The target is a DUF3343 domain-containing protein from Eubacteriales.

Target sequence: MERTEFYVISFENTHSAMEAQKILRPRYSITVIPTLREVSQSCGISVMLPPMDQQEAITAANSLGMEKGMFQLYFAKGDKNHRQVEAIQI

Starting nanobody, numbered sequentially along the chain: QVQLVESGGGLVRTGGSLRLSCAASGSLLGPKRTKWYRQAPGLQREWIATIHRDGVVLYASSVEGRFTGSRENEETVYLYLNNLEPEDTAVYYCEVVFMANDRSYWGQGTQVTVSS

The two are predicted to dock like this:
Amino acid sequence: MERTEFYVISFENTHSAMEAQKILRPRYSITVIPTLREVSQSCGISVMLPPMDQQEAITAANSLGMEKGMFQLYFAKGDKNHRQVEAIQI
Amino acid sequence: QVQLVESGGGLVRTGGSLRLSCAASGSLLGPKRTKWYRQAPGLQREWIATIHRDGVVLYASSVEGRFTGSRENEETVYLYLNNLEPEDTAVYYCEVVFMANDRSYWGQGTQVTVSS
């Protein structure tokens, strides 16, 4: 089942993506997805967060304790044929 | 069968304090996380805190420094509401996600009313 609205965290490298999964998986029902085509981050895997509002998502992303250049939070809307992706300031 | 009981609401004056509790039972593995929300009349429901199974608590900026969350045990969390203001008046809800099924359950809410 494809979600049509979600927050997703994308990463500069694979190491950061793997570390983020270790931190988030015990706390959230995350889904690992291919990095969206609309996102230009270097790492090809991303972490989709469970449904939550924007401030909650920002707080969850910042709880990673990573340098700001290593990850970015996005909000995605639409199905894969008509998706809009917005970078969220954290 | 999952049972979710919120309590601790009431009427207090400005500057007062309350302790809300959310007790969740009916799953052998217990909660993964408990989230607190509030909803004032005419407004959208607002996320205010998440209390994770490991005891880590994340707060919305609107309540950080005034509200404190804690996990008492696997089934029960508290939310301490300090320095309450009339703008904190709302129905407070807990949402619990269980480890066993990753499903979300909601309480029916507890009213907090802060008078001047």
């Amino acid at each position: 089942m494809e979600r049509t609205e979600f927050y997703v965290i994308s990463f500069e490298n694979t190491h950061s993506a793997m570390e983020a999964q270790k931190i988030l998986r015990p706390r959230y029902s995350i889904t690992v997805i291919p990095t969206l085509r609309e996102v230009s981050q270097s790492c090809g895997i991303s972490v989709m967060l469970p449904p939550m509002d924007q401030q909650e998502a920002i707080t969850a992303a910042n709880s990673l304790g990573m340098e700001k250049g290593m990850f970015q939070l996005y909000f995605a809307k639409g199905d894969k044929n008509h998706r809009q992706v917005e970078a969220i300031q954290i | 069968q999952v049972q979710l009981v919120e309590s601790g609401g009431g009427l207090v004056r400005t500057g007062g304090s309350l302790r809300l509790s959310c007790a969740a039972s009916g799953s052998l593995l217990g909660p993964k996380r408990t989230k607190w929300y509030r909803q004032a009349p005419g407004l959208q429901r607002e996320w205010i805190a998440t209390i994770h199974r490991d005891g880590v608590v994340l707060y919305a900026s609107s309540v950080e420094g005034r509200f404190t969350g804690s996990r008492e045990n696997e089934e029960t969390v508290y939310l301490y509401l300090n320095n309450l203001e009339p703008e904190d008046t709302a129905v407070y809800y807990c949402e619990v996600v269980f480890m066993a099924n990753d499903r979300s359950y909601w309480g029916q809410g507890t009213q907090v009313t802060v008078s001047s």

All structures and binding effects described here are computed, not measured.

## Step 1: K35R and V56G

What happens when the nanobody takes K35R in CDR1 and V56G in CDR2?

Prediction: The pair is strongly favored by the calculation and becomes the running best. R35 keeps the lysine's packing and salt bridge with target E56, while G56 gives up most of the valine's contact with target R27. Elsewhere, binder K32 and T50 gain hydrogen bonds to target S29 and E56 respectively, binder W47 meets target D53, and binder L58 leaves target S63. The added contacts may explain the gain, but neither replacement can be credited alone.

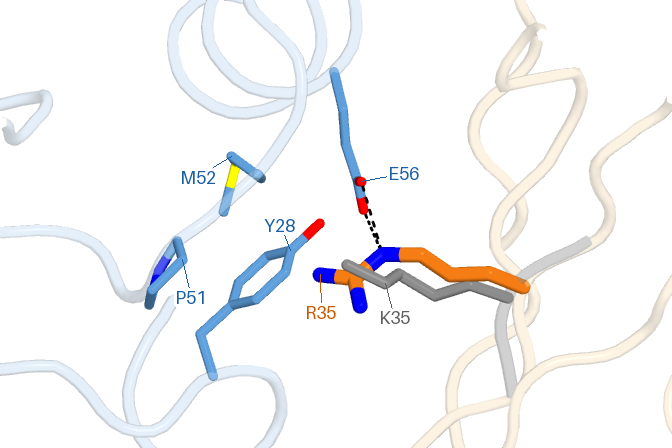
K35R with target Y28, P51, M52 and E56, showing the old side chain in gray, the new one in orange and the target's residues in blue. Here and below, any dashes link polar atoms that lie close in one sampled model; the text follows the consensus of the predictions, so the two can differ.

## Step 2: D102T

How does the design fare with D102T in CDR3?

Prediction: The calculation disfavors it heavily, so D102 stays. The aspartate hydrogen-bonds to target S29, whereas the variant has no reliable placement on the target. Threonine can also form hydrogen bonds, but its hydroxyl may lack the reach or charge of the carboxylate.

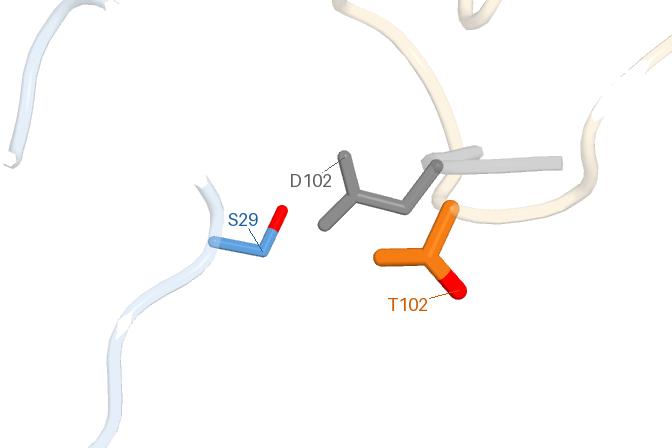
D102T beside target S29, with the variant laid onto the earlier design's pose.

## Step 3: H52F

What comes of exchanging one ring for another in CDR2, with H52F?

Prediction: It is favored by a wide margin and joins the running best. The histidine rests against target R27 and Y28 and hydrogen-bonds to Y28. Phenylalanine loses that bond but lies against both residues, which suggests that a nonpolar ring suits the arginine's carbon chain and the tyrosine's ring better than a polar one does.

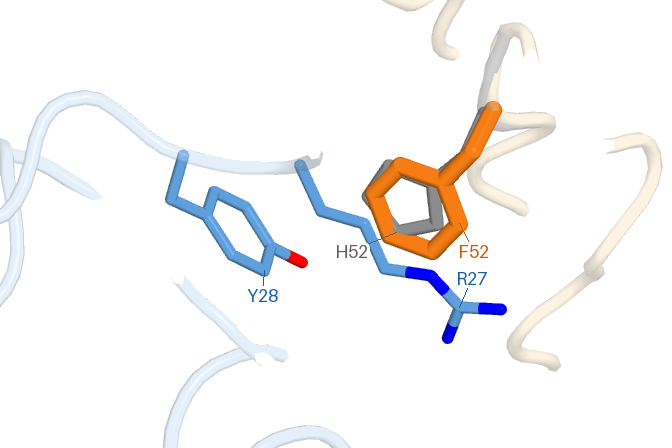
H52F with target R27 and Y28.

## Step 4: R33H

What does R33H in CDR1 do?

Prediction: The calculation is essentially indifferent, and R33 is retained. The arginine contacts target Y28 and donates a hydrogen bond to the backbone of target R27. Histidine keeps only the Y28 contact, and binder K32 now touches that tyrosine too. The backbone bond seems dispensable, or else the new packing offsets its loss.

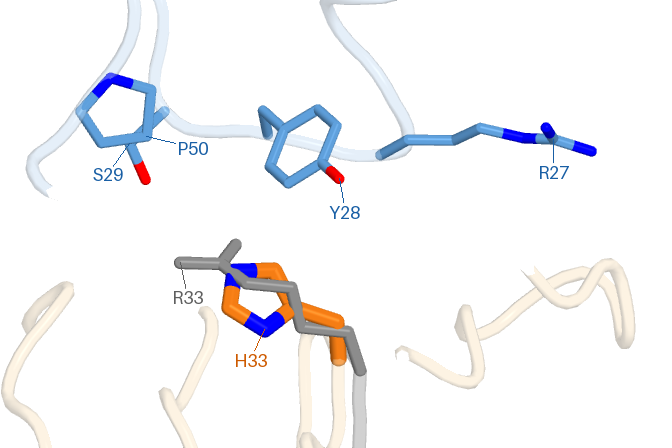
R33H with target R27, Y28, S29 and P50.

## Step 5: F52L and Y59F

How are two CDR2 replacements, F52L and Y59F, received together?

Prediction: They are strongly disfavored, and neither is kept. In the running best, F52 lies against target R27 and Y28, while binder Y59 only grazes target T59. The variant cannot be docked with confidence. Losing the flat ring at 52 is a plausible cause, though removing the hydroxyl at 59 may also matter.

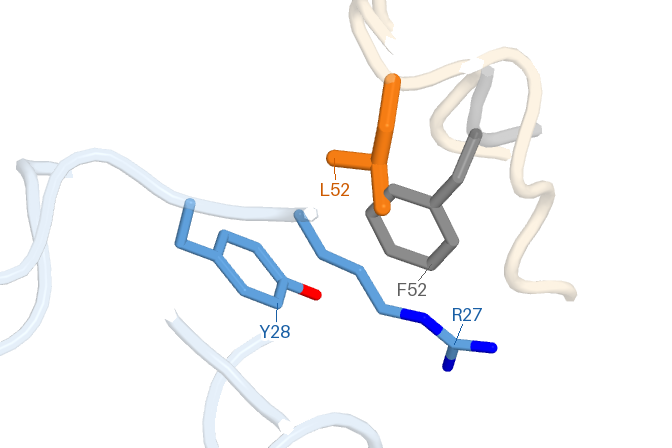
F52L with target R27 and Y28.

## Step 6: R35G and D102Y

What if R35G in CDR1 is combined with D102Y in CDR3?

Prediction: This pair is sharply disfavored, leaving the running best unchanged. Glycine has no side chain to continue R35's salt bridge with target E56 and makes no lasting contact. Y102 leans on target S29 without the aspartate's hydrogen bond. Binder K32 and R33 also lose their hydrogen bonds to the target. The loss of polar pairing probably matters, but its cost cannot be divided between the replacements.

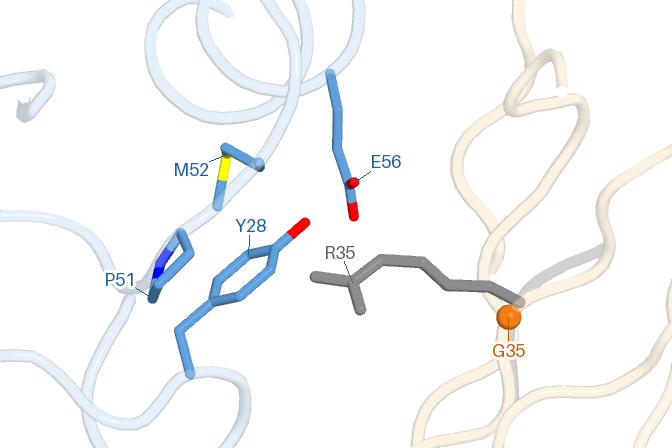
R35G with target Y28, P51, M52 and E56.

## Step 7: D54Y

Where does D54Y in CDR2 leave the design?

Prediction: Heavily disfavored by the calculation, it is set aside. D54 forms a salt bridge with target R27, and no dependable binding geometry emerges with tyrosine. A bulky, neutral ring cannot supply the charge that pairs with arginine, which is the likely difficulty.

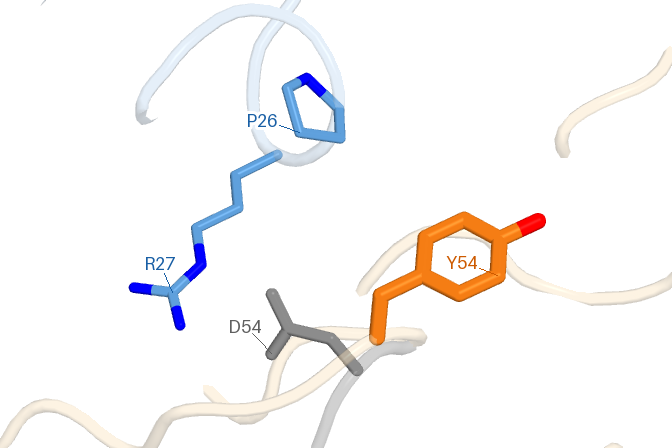
D54Y near target P26 and R27, with the variant overlaid on the earlier design's pose.

## Step 8: R35K and F52H

What follows when R35K in CDR1 and F52H in CDR2 restore the starting residues?

Prediction: The reversal is strongly disfavored, so R35 and F52 remain. R35 pairs with target E56 and F52 sits against target R27 and Y28, but the variant's placement is too uncertain to assign contacts. The result agrees with step 3's preference for phenylalanine. Since this variant is simply the start plus V56G, it also suggests that glycine alone does not explain the gain in step 1.

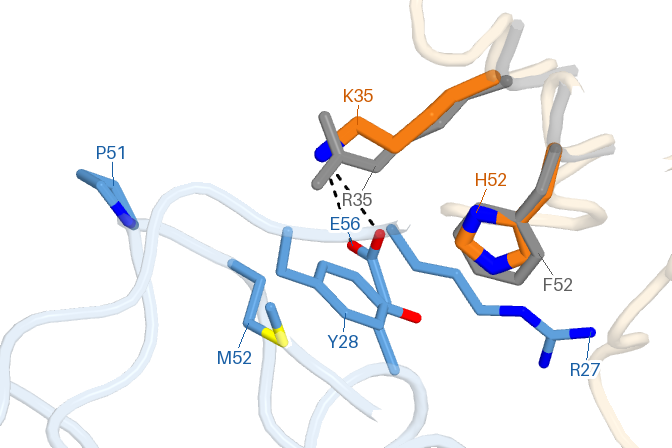
R35K and F52H with target R27, Y28, P51, M52 and E56.

## Step 9: F52W

How does a larger ring in CDR2, F52W, compare?

Prediction: The calculation disfavors it by a large margin, and F52 stays. Tryptophan still contacts target R27 and Y28 and adds a hydrogen bond to the R27 backbone, while binder R33 loses its packing against target Y28. The larger ring may crowd its neighbor, but the contacts alone do not explain so large a drop.

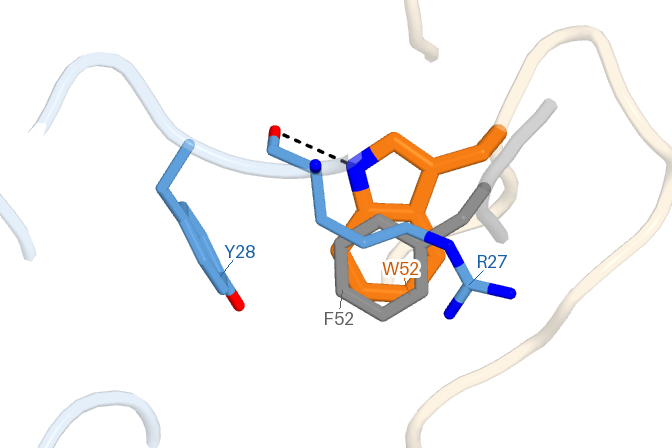
F52W with target R27 and Y28.

## Step 10: R33D and T50K

What is the effect of two changes in charge, R33D in CDR1 and T50K in CDR2?

Prediction: Together they are strongly disfavored and are dropped. K50 trades the threonine's hydrogen bond with target E56 for a salt bridge and reaches target Y28. D33, however, loses the arginine's backbone bond to target R27 and its contact with Y28, and only brushes R27. Binder K32 and D102 both lose their bonds to target S29. These losses apparently outweigh the new charge pair.

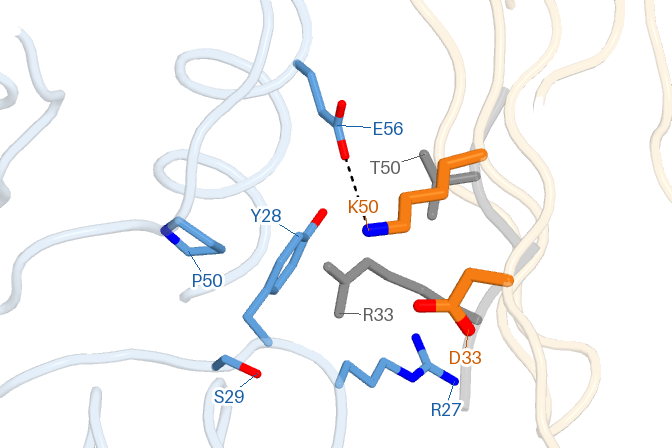
T50K and R33D with target R27, Y28, S29, P50 and E56.

## Step 11: R33E

And what of R33E in CDR1, on its own?

Prediction: It is heavily disfavored, and the running best stands. R33 engages target Y28 and the R27 backbone, but the glutamate variant finds no convincing fit. Histidine is tolerated here, so losing arginine is unlikely to be the whole problem. More probably, a negative charge suits this position poorly.

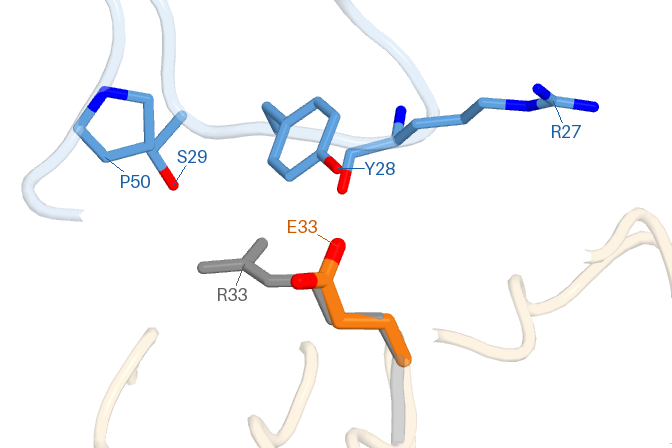
R33E near target R27, Y28, S29 and P50, with the variant placed on the earlier design's pose.

## Step 12: F52L and D54Q

What does CDR2 make of F52L paired with D54Q?

Prediction: The calculation strongly disfavors the pair, and neither is carried forward. F52 and D54 both engage target R27, one by packing and the other by charge, and the variant yields no trustworthy complex. Leucine lacks the ring and glutamine lacks the charge, so either or both could be responsible.

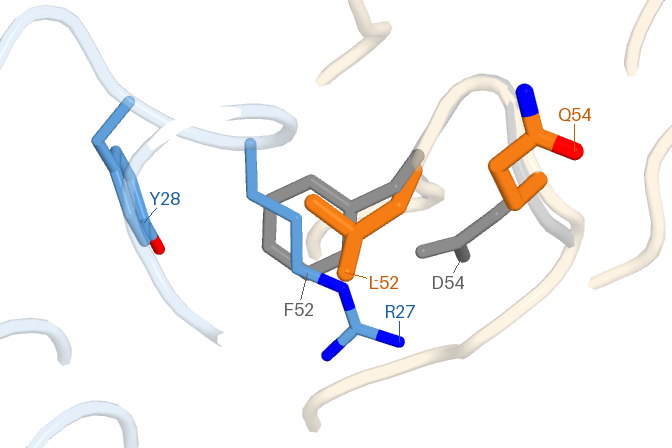
F52L and D54Q near target R27 and Y28, with the variant laid onto the earlier design's pose.

## Step 13: L58V

How does the design respond to L58V in CDR2?

Prediction: Valine is disfavored by a wide margin, so L58 stays. Leucine spans target T59 and A60 on a helix, whereas valine reaches only T59. Binder K32, R33 and W47 lose contacts with target S29, Y28 and D53 respectively, although binder R35 gains a bond to the backbone of target P51. The shorter side chain may alter how the whole nanobody sits.

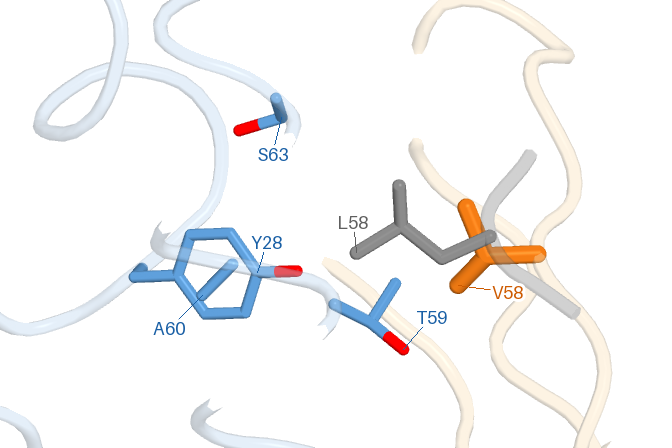
L58V with target Y28, T59, A60 and S63.

## Step 14: K32H and R33Y

What happens with the neighboring CDR1 replacements K32H and R33Y?

Prediction: The pair is favored by the calculation and becomes the running best. H32 gives up the lysine's contacts with target R27 and S29, and Y33 stays against target Y28 without the arginine's backbone bond. Meanwhile, binder R35 bonds to the backbone of target P51, binder L58 reaches target Y28, and binder M99 meets target R27. The benefit may come from this closer fit elsewhere, though neither replacement is tested alone.

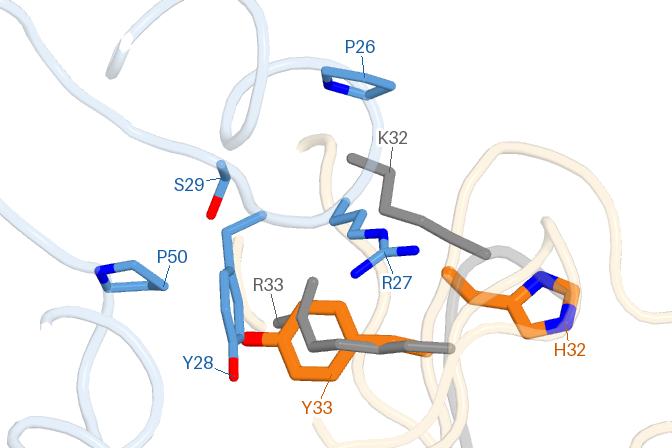
R33Y and K32H with target P26, R27, Y28, S29 and P50.

## Step 15: D54W

With CDR1 changed, what does D54W in CDR2 bring?

Prediction: It is sharply disfavored, and D54 is retained. Tryptophan cannot reproduce the aspartate's salt bridge with target R27, and the variant's position on the target is unresolved. As with tyrosine, the cause could be lost charge, added bulk or both.

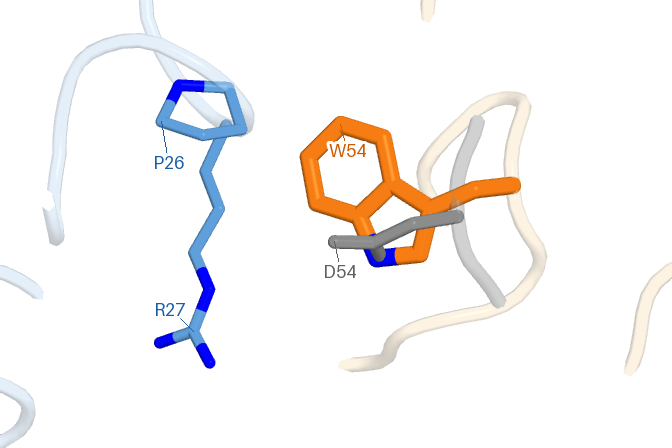
D54W with target P26 and R27.

## Step 16: D54S and L58I

How do D54S and L58I fare together in CDR2?

Prediction: The calculation heavily disfavors them, and the running best is unchanged. D54 pairs with target R27 and L58 lies against target Y28, T59 and A60, but the variant settles into no reliable arrangement. Serine removes the charge without adding bulk, while isoleucine branches closer to the backbone, as valine does. Earlier steps make either a plausible cause.

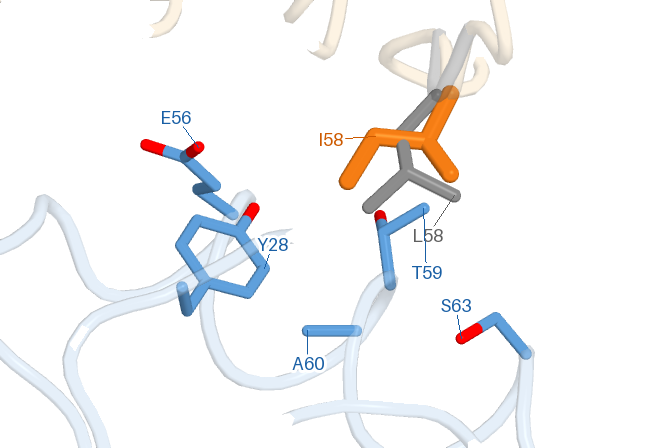
L58I near target Y28, E56, T59, A60 and S63, with the variant overlaid on the earlier design's pose.

## What the target wants from a binder

The overall best design comes from step 14 and carries K32H, R33Y, K35R, H52F and V56G. It is strongly favored over the start, and its interface is predicted with confidence.

Final sequence: QVQLVESGGGLVRTGGSLRLSCAASGSLLGPHYTRWYRQAPGLQREWIATIFRDGGVLYASSVEGRFTGSRENEETVYLYLNNLEPEDTAVYYCEVVFMANDRSYWGQGTQVTVSS

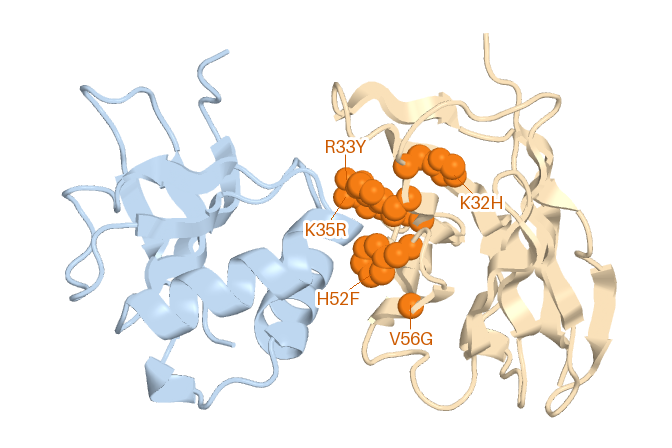
The whole final complex, with the target in pale blue, the binder in pale orange and the side chains that differ from the start as orange spheres.

Around target R27, Y28 and S29, the predictions favor ring packing flanked by polar partners. That means phenylalanine at binder position 52, aspartate at 54 for the salt bridge to R27, and aspartate at 102 for the hydrogen bond to S29, with binder M99 lying along this stretch. Binder position 33 is more permissive: arginine and histidine fare about equally, and tyrosine is favored when it comes with H32.

On the target helix that includes Q55, E56, T59 and A60, the favored design meets E56 with a positive charge from binder R35 and a hydrogen bond from binder T50. Binder L58 bridges this helix and target Y28. Framework residues W47 and S61 also contact the helix, though neither is varied.

The predictions argue against tryptophan or histidine at binder position 52, large aromatic residues at 54, valine at 58, threonine at 102 and a negative charge at 33. Glycine at 35 and leucine at 52 are suspect too, but appear only alongside other replacements. Overall, they favor a close fit across both patches: an added hydrogen bond or salt bridge does not ensure better predicted binding when neighboring contacts are lost.